# Designing a minibinder against a bacterial antibiotic biosynthesis monooxygenase

Target sequence: MSQIAIIVEFQLEPGKQAQFEKLIRAHAERSLKEEKGCLRFEVLQAIDSDGSLIADCIWLTELYESAEAVKEHEDSPRMPILGEAIGSLVANKRLIKAAII

Starting binder sequence: MSLFEQMKDILRELAKVDDDDDEKIERLGLEFFLLLAEDGDTDSFFEIMDEFKDDLDPIIAFMIAEMFIDMKNGKLNDKLEEHKNQ

In silico complex, binder last:
Amino acid sequence: MSQIAIIVEFQLEPGKQAQFEKLIRAHAERSLKEEKGCLRFEVLQAIDSDGSLIADCIWLTELYESAEAVKEHEDSPRMPILGEAIGSLVANKRLIKAAII
Amino acid sequence: MSLFEQMKDILRELAKVDDDDDEKIERLGLEFFLLLAEDGDTDSFFEIMDEFKDDLDPIIAFMIAEMFIDMKNGKLNDKLEEHKNQ
């Protein structure tokens, strides 16, 4: 049974980062606290090679104990609530799902 | 005042709360959900929240929607009971 990493890149609409951060941090905190299979959920400010902030670009790194834990997270009724709250804030989203080897 | 009007008054109060005042948001949310539970038709939640979607801070609306999920899943019961006893 492999642990599953999820990496999400969000490109945000201009001026929306503060609002997005509050929502996604609340989501991350509840996922860690309430989902036994959620092992890590980090919210990251994108930076360039010089360490300067890349505006309006936020990454998530998540780690789940199993594919079943990912399914429980993805099937949670909290997910559509989050989706509605952040939908107008996000210009583009890219998601990568990977098994730990 | 009807239960529906009392619930709207709570949402008007929530529209005035700072979005980082978690204790006040939770307290008002619990009052709202006690009334919603007394009403017996919890699906009216969607209609009343849609009516206030332009008045509420989106972060507060998100927190209230998560409390609704907690109520439907039985996770809010202990907090509702504690709030009734205050």

Every structure and binding outcome described here comes from computation, not from experiment.

## Helix 4 and the loop at position 19

The first mutant, Phe62Pro in the binder's helix 4, gives a large predicted loss. Phe62 packs against target Leu23, Ile81, Leu82 and Ala85, whereas the proline version has no reliable binding pose. Proline probably both strips away hydrophobic contact and disturbs the helix.

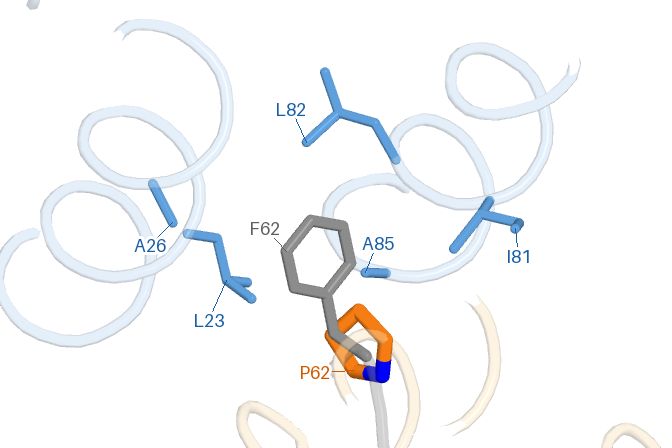
Phe62Pro beside target Leu23, Ile81, Leu82 and Ala85, with the old side chain gray, the new one orange and target residues blue. The close-ups each come from a single predicted structure, whose polar contacts are dashed; the description keeps to bonds found in a majority of the models.

Ala65Tyr/Asp70Lys is predicted to be highly damaging. Originally Ala65 touches target Ile81 and Asp70 forms a salt bridge with target Arg30; the mutant cannot be placed with confidence. Lysine facing arginine could be repulsive, but the two swaps cannot be judged separately here.

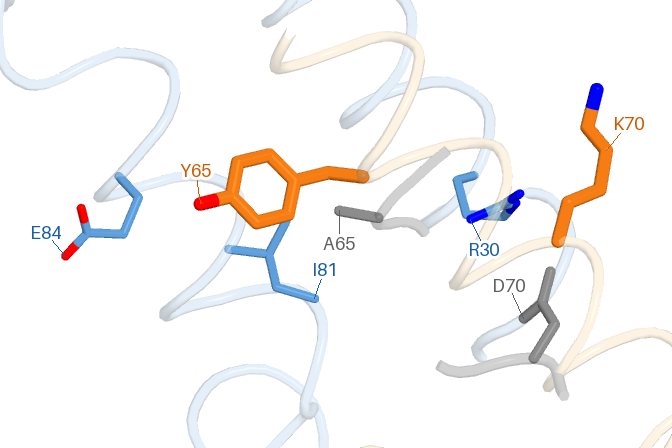
Ala65Tyr/Asp70Lys near target Arg30, Ile81 and Glu84.

Asp19Asn/Phe62Val brings a predicted loss. In the binder's loop, neutral Asn19 gives up the salt bridge to target Lys22 and only grazes it. The smaller Val62 keeps target Leu23 and Ile81 but misses Leu82 and Ala85. Either change may contribute.

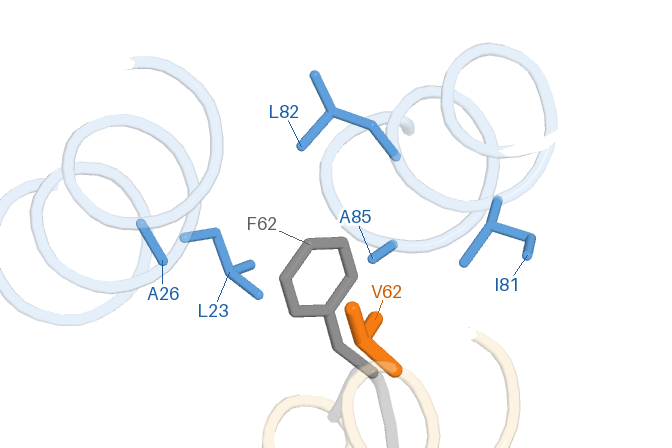
Phe62Val with target Leu23, Ala26, Ile81, Leu82 and Ala85.

Asp19Asn/Ala65Tyr yields a large predicted gain and becomes the running best. Asn19 trades the Lys22 salt bridge for a hydrogen bond to target Gln19, while Tyr65 extends alanine's contact with target Ile81 to include Arg78. The pose shifts: binder Asp22 now pairs with target Lys22, Pro58 meets target Glu84, Ile59 moves from target Lys22 toward Ala85, and Glu66 loses its salt bridge to target Arg78. The benefit may lie in this reseating, and neither swap can be credited alone.

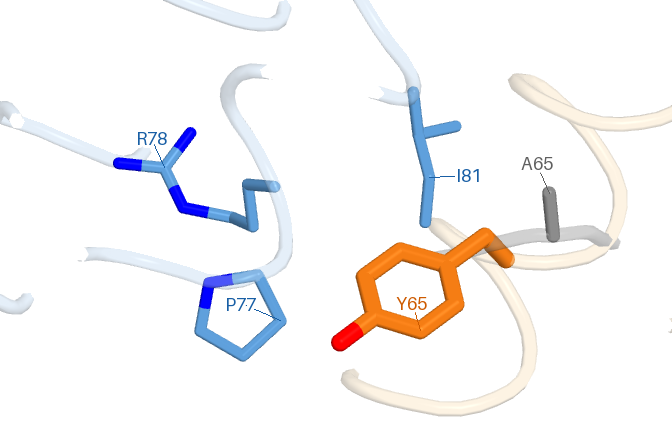
Ala65Tyr beside target Pro77, Arg78 and Ile81.

## The face of helix 4

With Tyr65Met/Asp70Glu, the prediction is a large loss against the new running best. Met65 retains target Ile81 but not Arg78. Glu70 still pairs with target Arg30, yet binder Glu66 loses its packing and backbone hydrogen bond there. The longer acid may unsettle this network, or methionine may be a poor substitute for the ring.

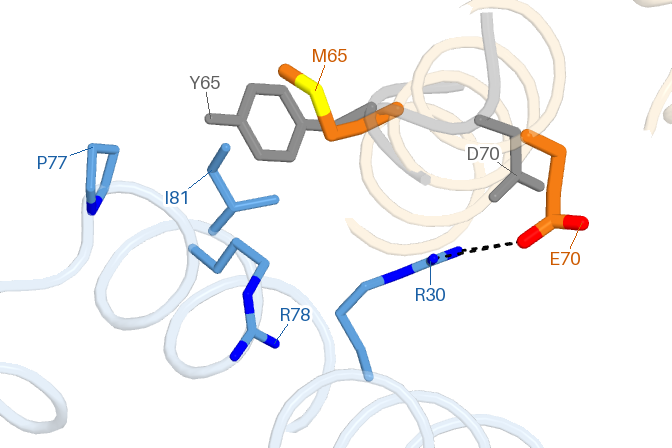
Tyr65Met/Asp70Glu with target Arg30, Pro77, Arg78 and Ile81.

Glu66Gln is predicted to be severely damaging. Glu66 holds target Arg30 through packing, a salt bridge and a backbone hydrogen bond, and with glutamine no dependable pose emerges. Since the two side chains are similar in shape, the missing charge is the likely cause.

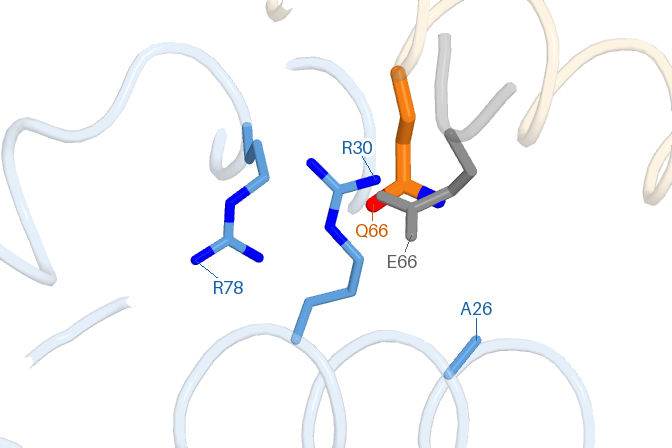
Glu66Gln near target Ala26, Arg30 and Arg78.

A predicted loss follows Phe62Tyr. The ring keeps target Leu23, Ile81, Leu82 and Ala85 but loses Ala26. The added hydroxyl probably fits poorly in this nonpolar patch.

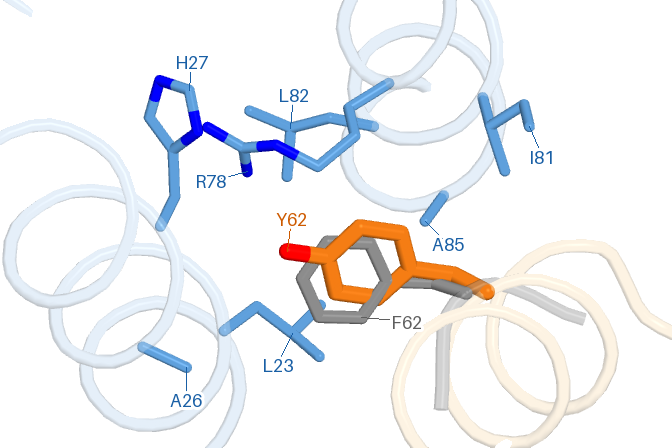
Phe62Tyr among target Leu23, Ala26, His27, Arg78, Ile81, Leu82 and Ala85.

## Around target Gln19, Lys22 and Leu23

Asp22Glu/Pro58Asn produces a large predicted loss. Glu22, in binder helix 2, fails to keep the salt bridge with target Lys22 despite having the same charge as aspartate. Asn58, in helix 4, replaces proline's packing on target Glu84 with a hydrogen bond to the Ala85 backbone. The pose shifts and binder Ile59 leaves target Ala85 and Leu89, a cost that the new polar contacts apparently cannot repay.

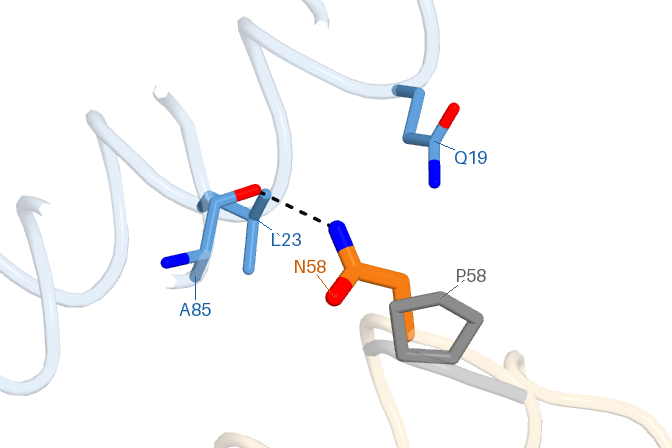
Pro58Asn near target Gln19, Leu23 and Ala85, with the old binder laid onto the new pose.

Ile59Val, also in helix 4, is predicted to be highly damaging. Isoleucine spans target Gln19, Leu23, Ala85 and Leu89, while valine touches just Gln19 and Lys22. The binder shifts, and Phe62 loses target Ala26. Although only one carbon shorter, valine seems unable to keep the binder seated.

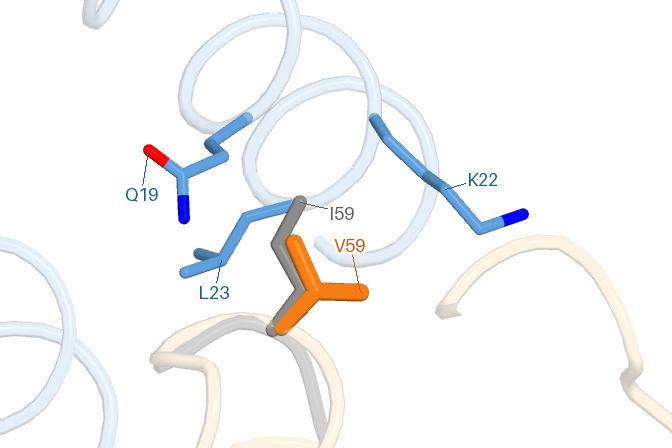
Ile59Val with target Gln19, Lys22 and Leu23, the old binder laid onto the new pose.

For Asp20Asn/Phe62Tyr, the predicted loss is large. Loop residue Asp20 only brushes target Gln19, and Asn20 hydrogen bonds to it; Tyr62 again loses target Ala26. The pair fares worse than Phe62Tyr alone, which the contacts do not explain.

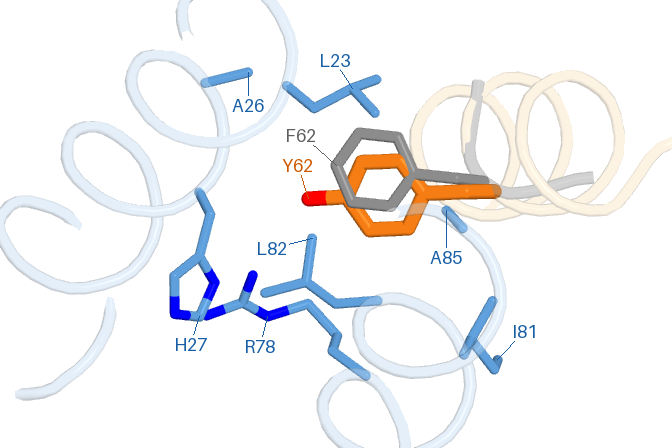
Phe62Tyr, from the double mutant, among target Leu23, Ala26, His27, Arg78, Ile81, Leu82 and Ala85.

## Along helix 4 toward target Arg30 and Arg78

Ile59Leu/Ile69Tyr is predicted to be damaging. Leu59 keeps isoleucine's contacts except target Leu89, perhaps because it branches differently. Tyr69 lies against target Arg30 and Arg78 as Ile69 does, while binder Tyr65 loses Arg78. The cost cannot be assigned to one swap.

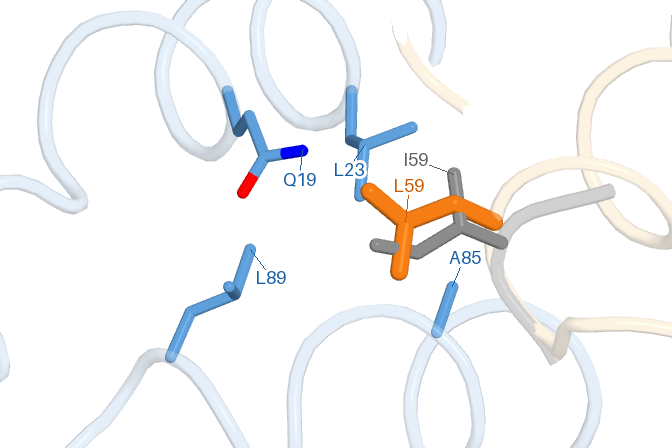
Ile59Leu beside target Gln19, Leu23, Ala85 and Leu89.

Glu66Tyr results in a predicted loss. Tyrosine packs against target Ala26, His27, Arg30 and Arg78 and hydrogen bonds to Arg78, but forfeits the salt bridge and backbone hydrogen bond with Arg30. Broader contact may explain why it fares better than glutamine, without making up for the charge.

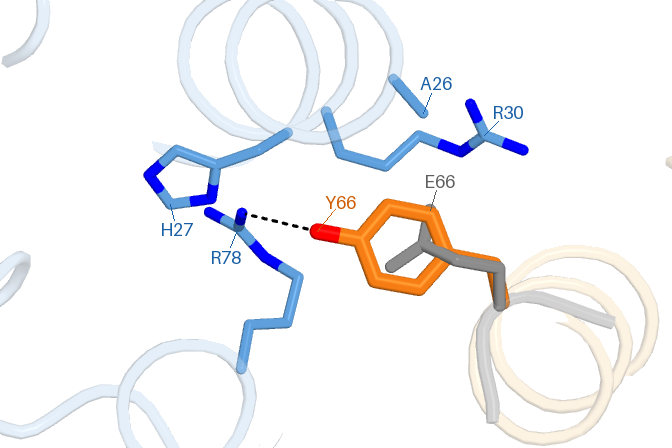
Glu66Tyr with target Ala26, His27, Arg30 and Arg78.

## The loop and helix 2

Asn19Thr is predicted to be tolerated, and the running best stays. Threonine preserves the hydrogen bond to target Gln19 and adds one involving the backbone, while binder Asp20 also bonds to Gln19. These extra bonds bring no evident benefit, perhaps because water competes for them.

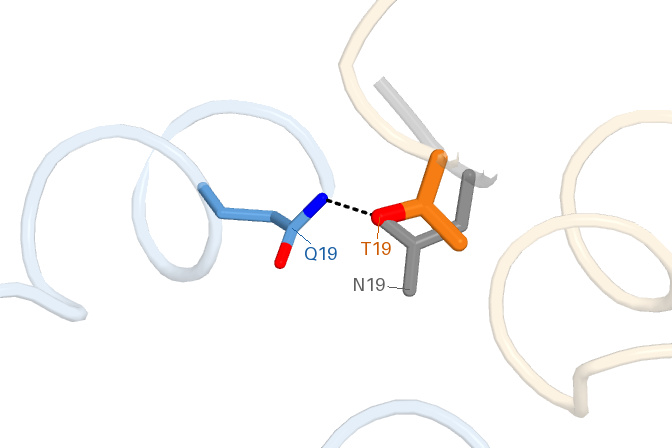
Asn19Thr beside target Gln19.

Asp22Ala causes a large predicted loss. Alanine cannot form the salt bridge with target Lys22 and makes no lasting contact. As with Asp22Glu/Pro58Asn, the pose shifts, Asn19 moves from target Gln19 to Lys22, and Ile59 loses target Ala85. This single swap suggests that Asp22 holds the binder in register.

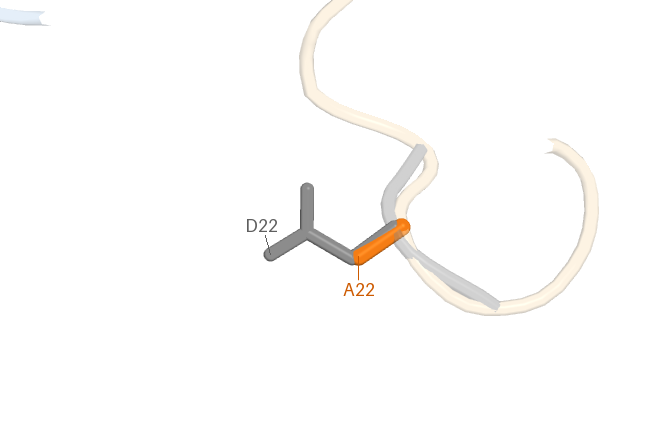
Asp22Ala, with the old binder laid onto the new pose and no target residue close enough to be drawn.

## Helix 4 and the rim of the interface

Phe62Leu/Tyr65His is predicted to be severely damaging. Phe62 covers the hydrophobic patch around target Leu23 and Leu82, and Tyr65 rests on target Arg78 and Ile81. With both made smaller, no convincing pose is found, plausibly because too much packing is lost.

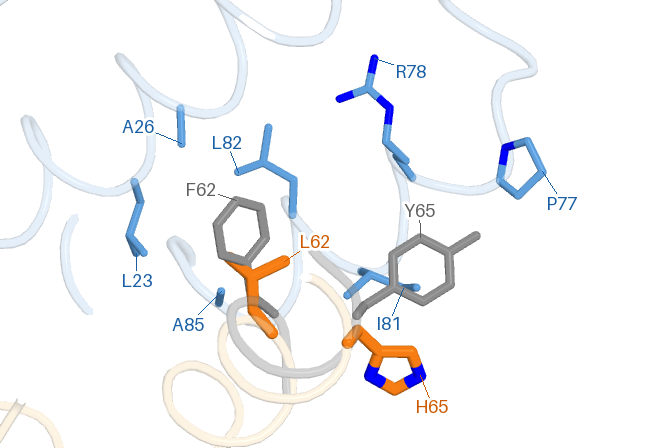
Phe62Leu/Tyr65His near target Leu23, Ala26, Pro77, Arg78, Ile81, Leu82 and Ala85.

Asn19Pro/Ile69Phe leaves predicted binding about unchanged and is not carried forward. Pro19 loses the hydrogen bond to target Gln19, but binder Asp20 forms one, possibly compensating. Phe69 keeps isoleucine's contacts with target Arg30 and Arg78, while Tyr65 loses Arg78.

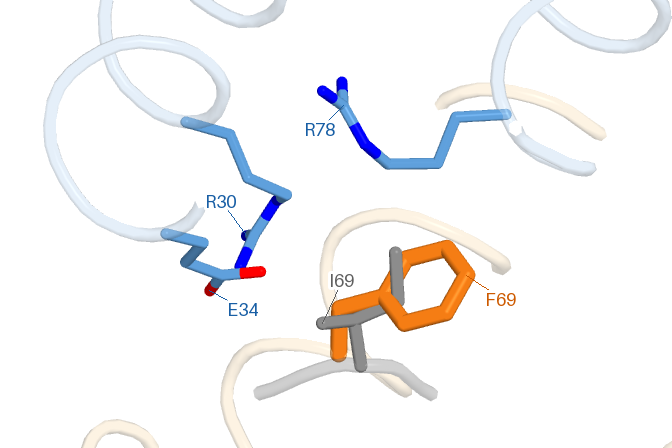
Ile69Phe with target Arg30, Glu34 and Arg78.

Ile69Gly gives a predicted gain and becomes the running best. Glycine gives up the packing on target Arg30 and Arg78, keeping only a faint touch on Arg30, and Tyr65 loses Arg78. Meanwhile Lys75, in binder helix 5, gains a salt bridge with target Glu29, and Asn19 adds a backbone hydrogen bond to target Gln19. Removing the side chain may let helix 5 settle differently, though simple crowding is a doubtful explanation, since the Phe69 mutant is tolerated.

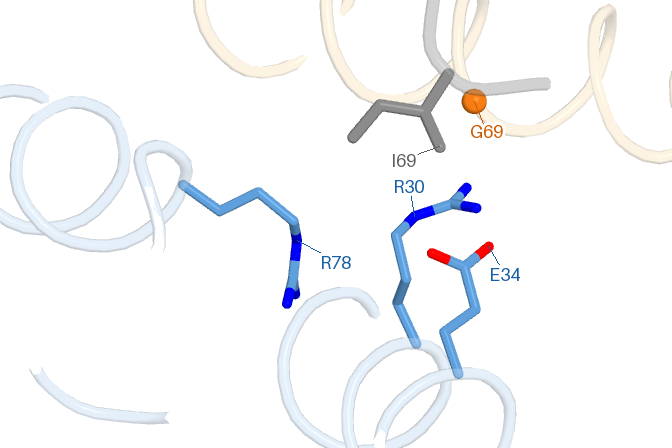
Ile69Gly near target Arg30, Glu34 and Arg78.

Asp20Gln/Phe46Tyr is predicted to be tolerated, leaving the running best in place. Like aspartate, Gln20 only skims target Gln19, and position 46, in binder helix 3, makes no stable target contact with either ring.

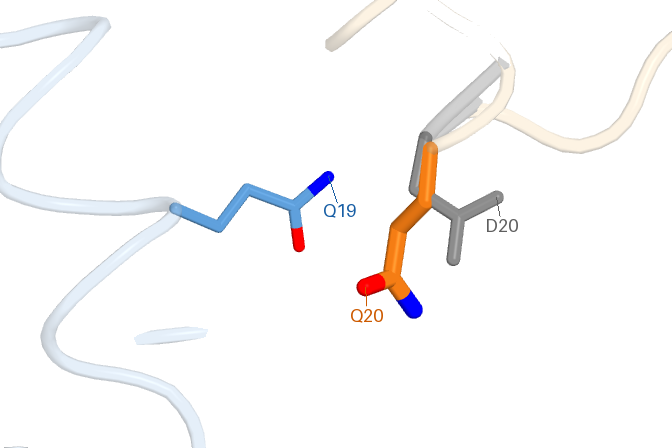
Asp20Gln beside target Gln19.

## The whole interface

The best design overall carries Asp19Asn/Ala65Tyr/Ile69Gly, with a confidently modelled interface and a large predicted gain over the start.

Final binder sequence: MSLFEQMKDILRELAKVDNDDDEKIERLGLEFFLLLAEDGDTDSFFEIMDEFKDDLDPIIAFMIYEMFGDMKNGKLNDKLEEHKNQ

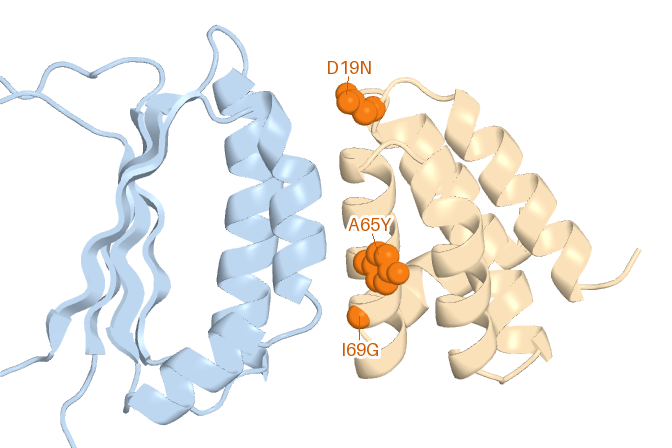
The final complex, with the target pale blue, the binder pale orange and side chains that differ from the start as orange spheres.

The predictions favor a closely fitted hydrophobic centre on helix 4: Phe62 against target Leu23, Ala26, Ile81, Leu82 and Ala85, and Ile59 reaching target Leu23, Ala85 and Leu89. Beside them, Tyr65 covers target Ile81 and Pro58 meets target Glu84, although neither is tested alone.

Around this centre, they favor complementary charges: Asp22 for target Lys22, Glu66 and Asp70 for target Arg30, and Lys75 for target Glu29. Single swaps support the acids at 22 and 66. Loop position 19 is more forgiving, accepting asparagine or threonine opposite target Gln19, and position 69 does best with glycine among the residues tried.

On this computed evidence, avoid shortening Ile59, replacing Phe62 even with tyrosine, or neutralizing Asp22 or Glu66. Extra hydrogen bonds at the rim are not expected to make up for lost central packing or the loss of those salt bridges.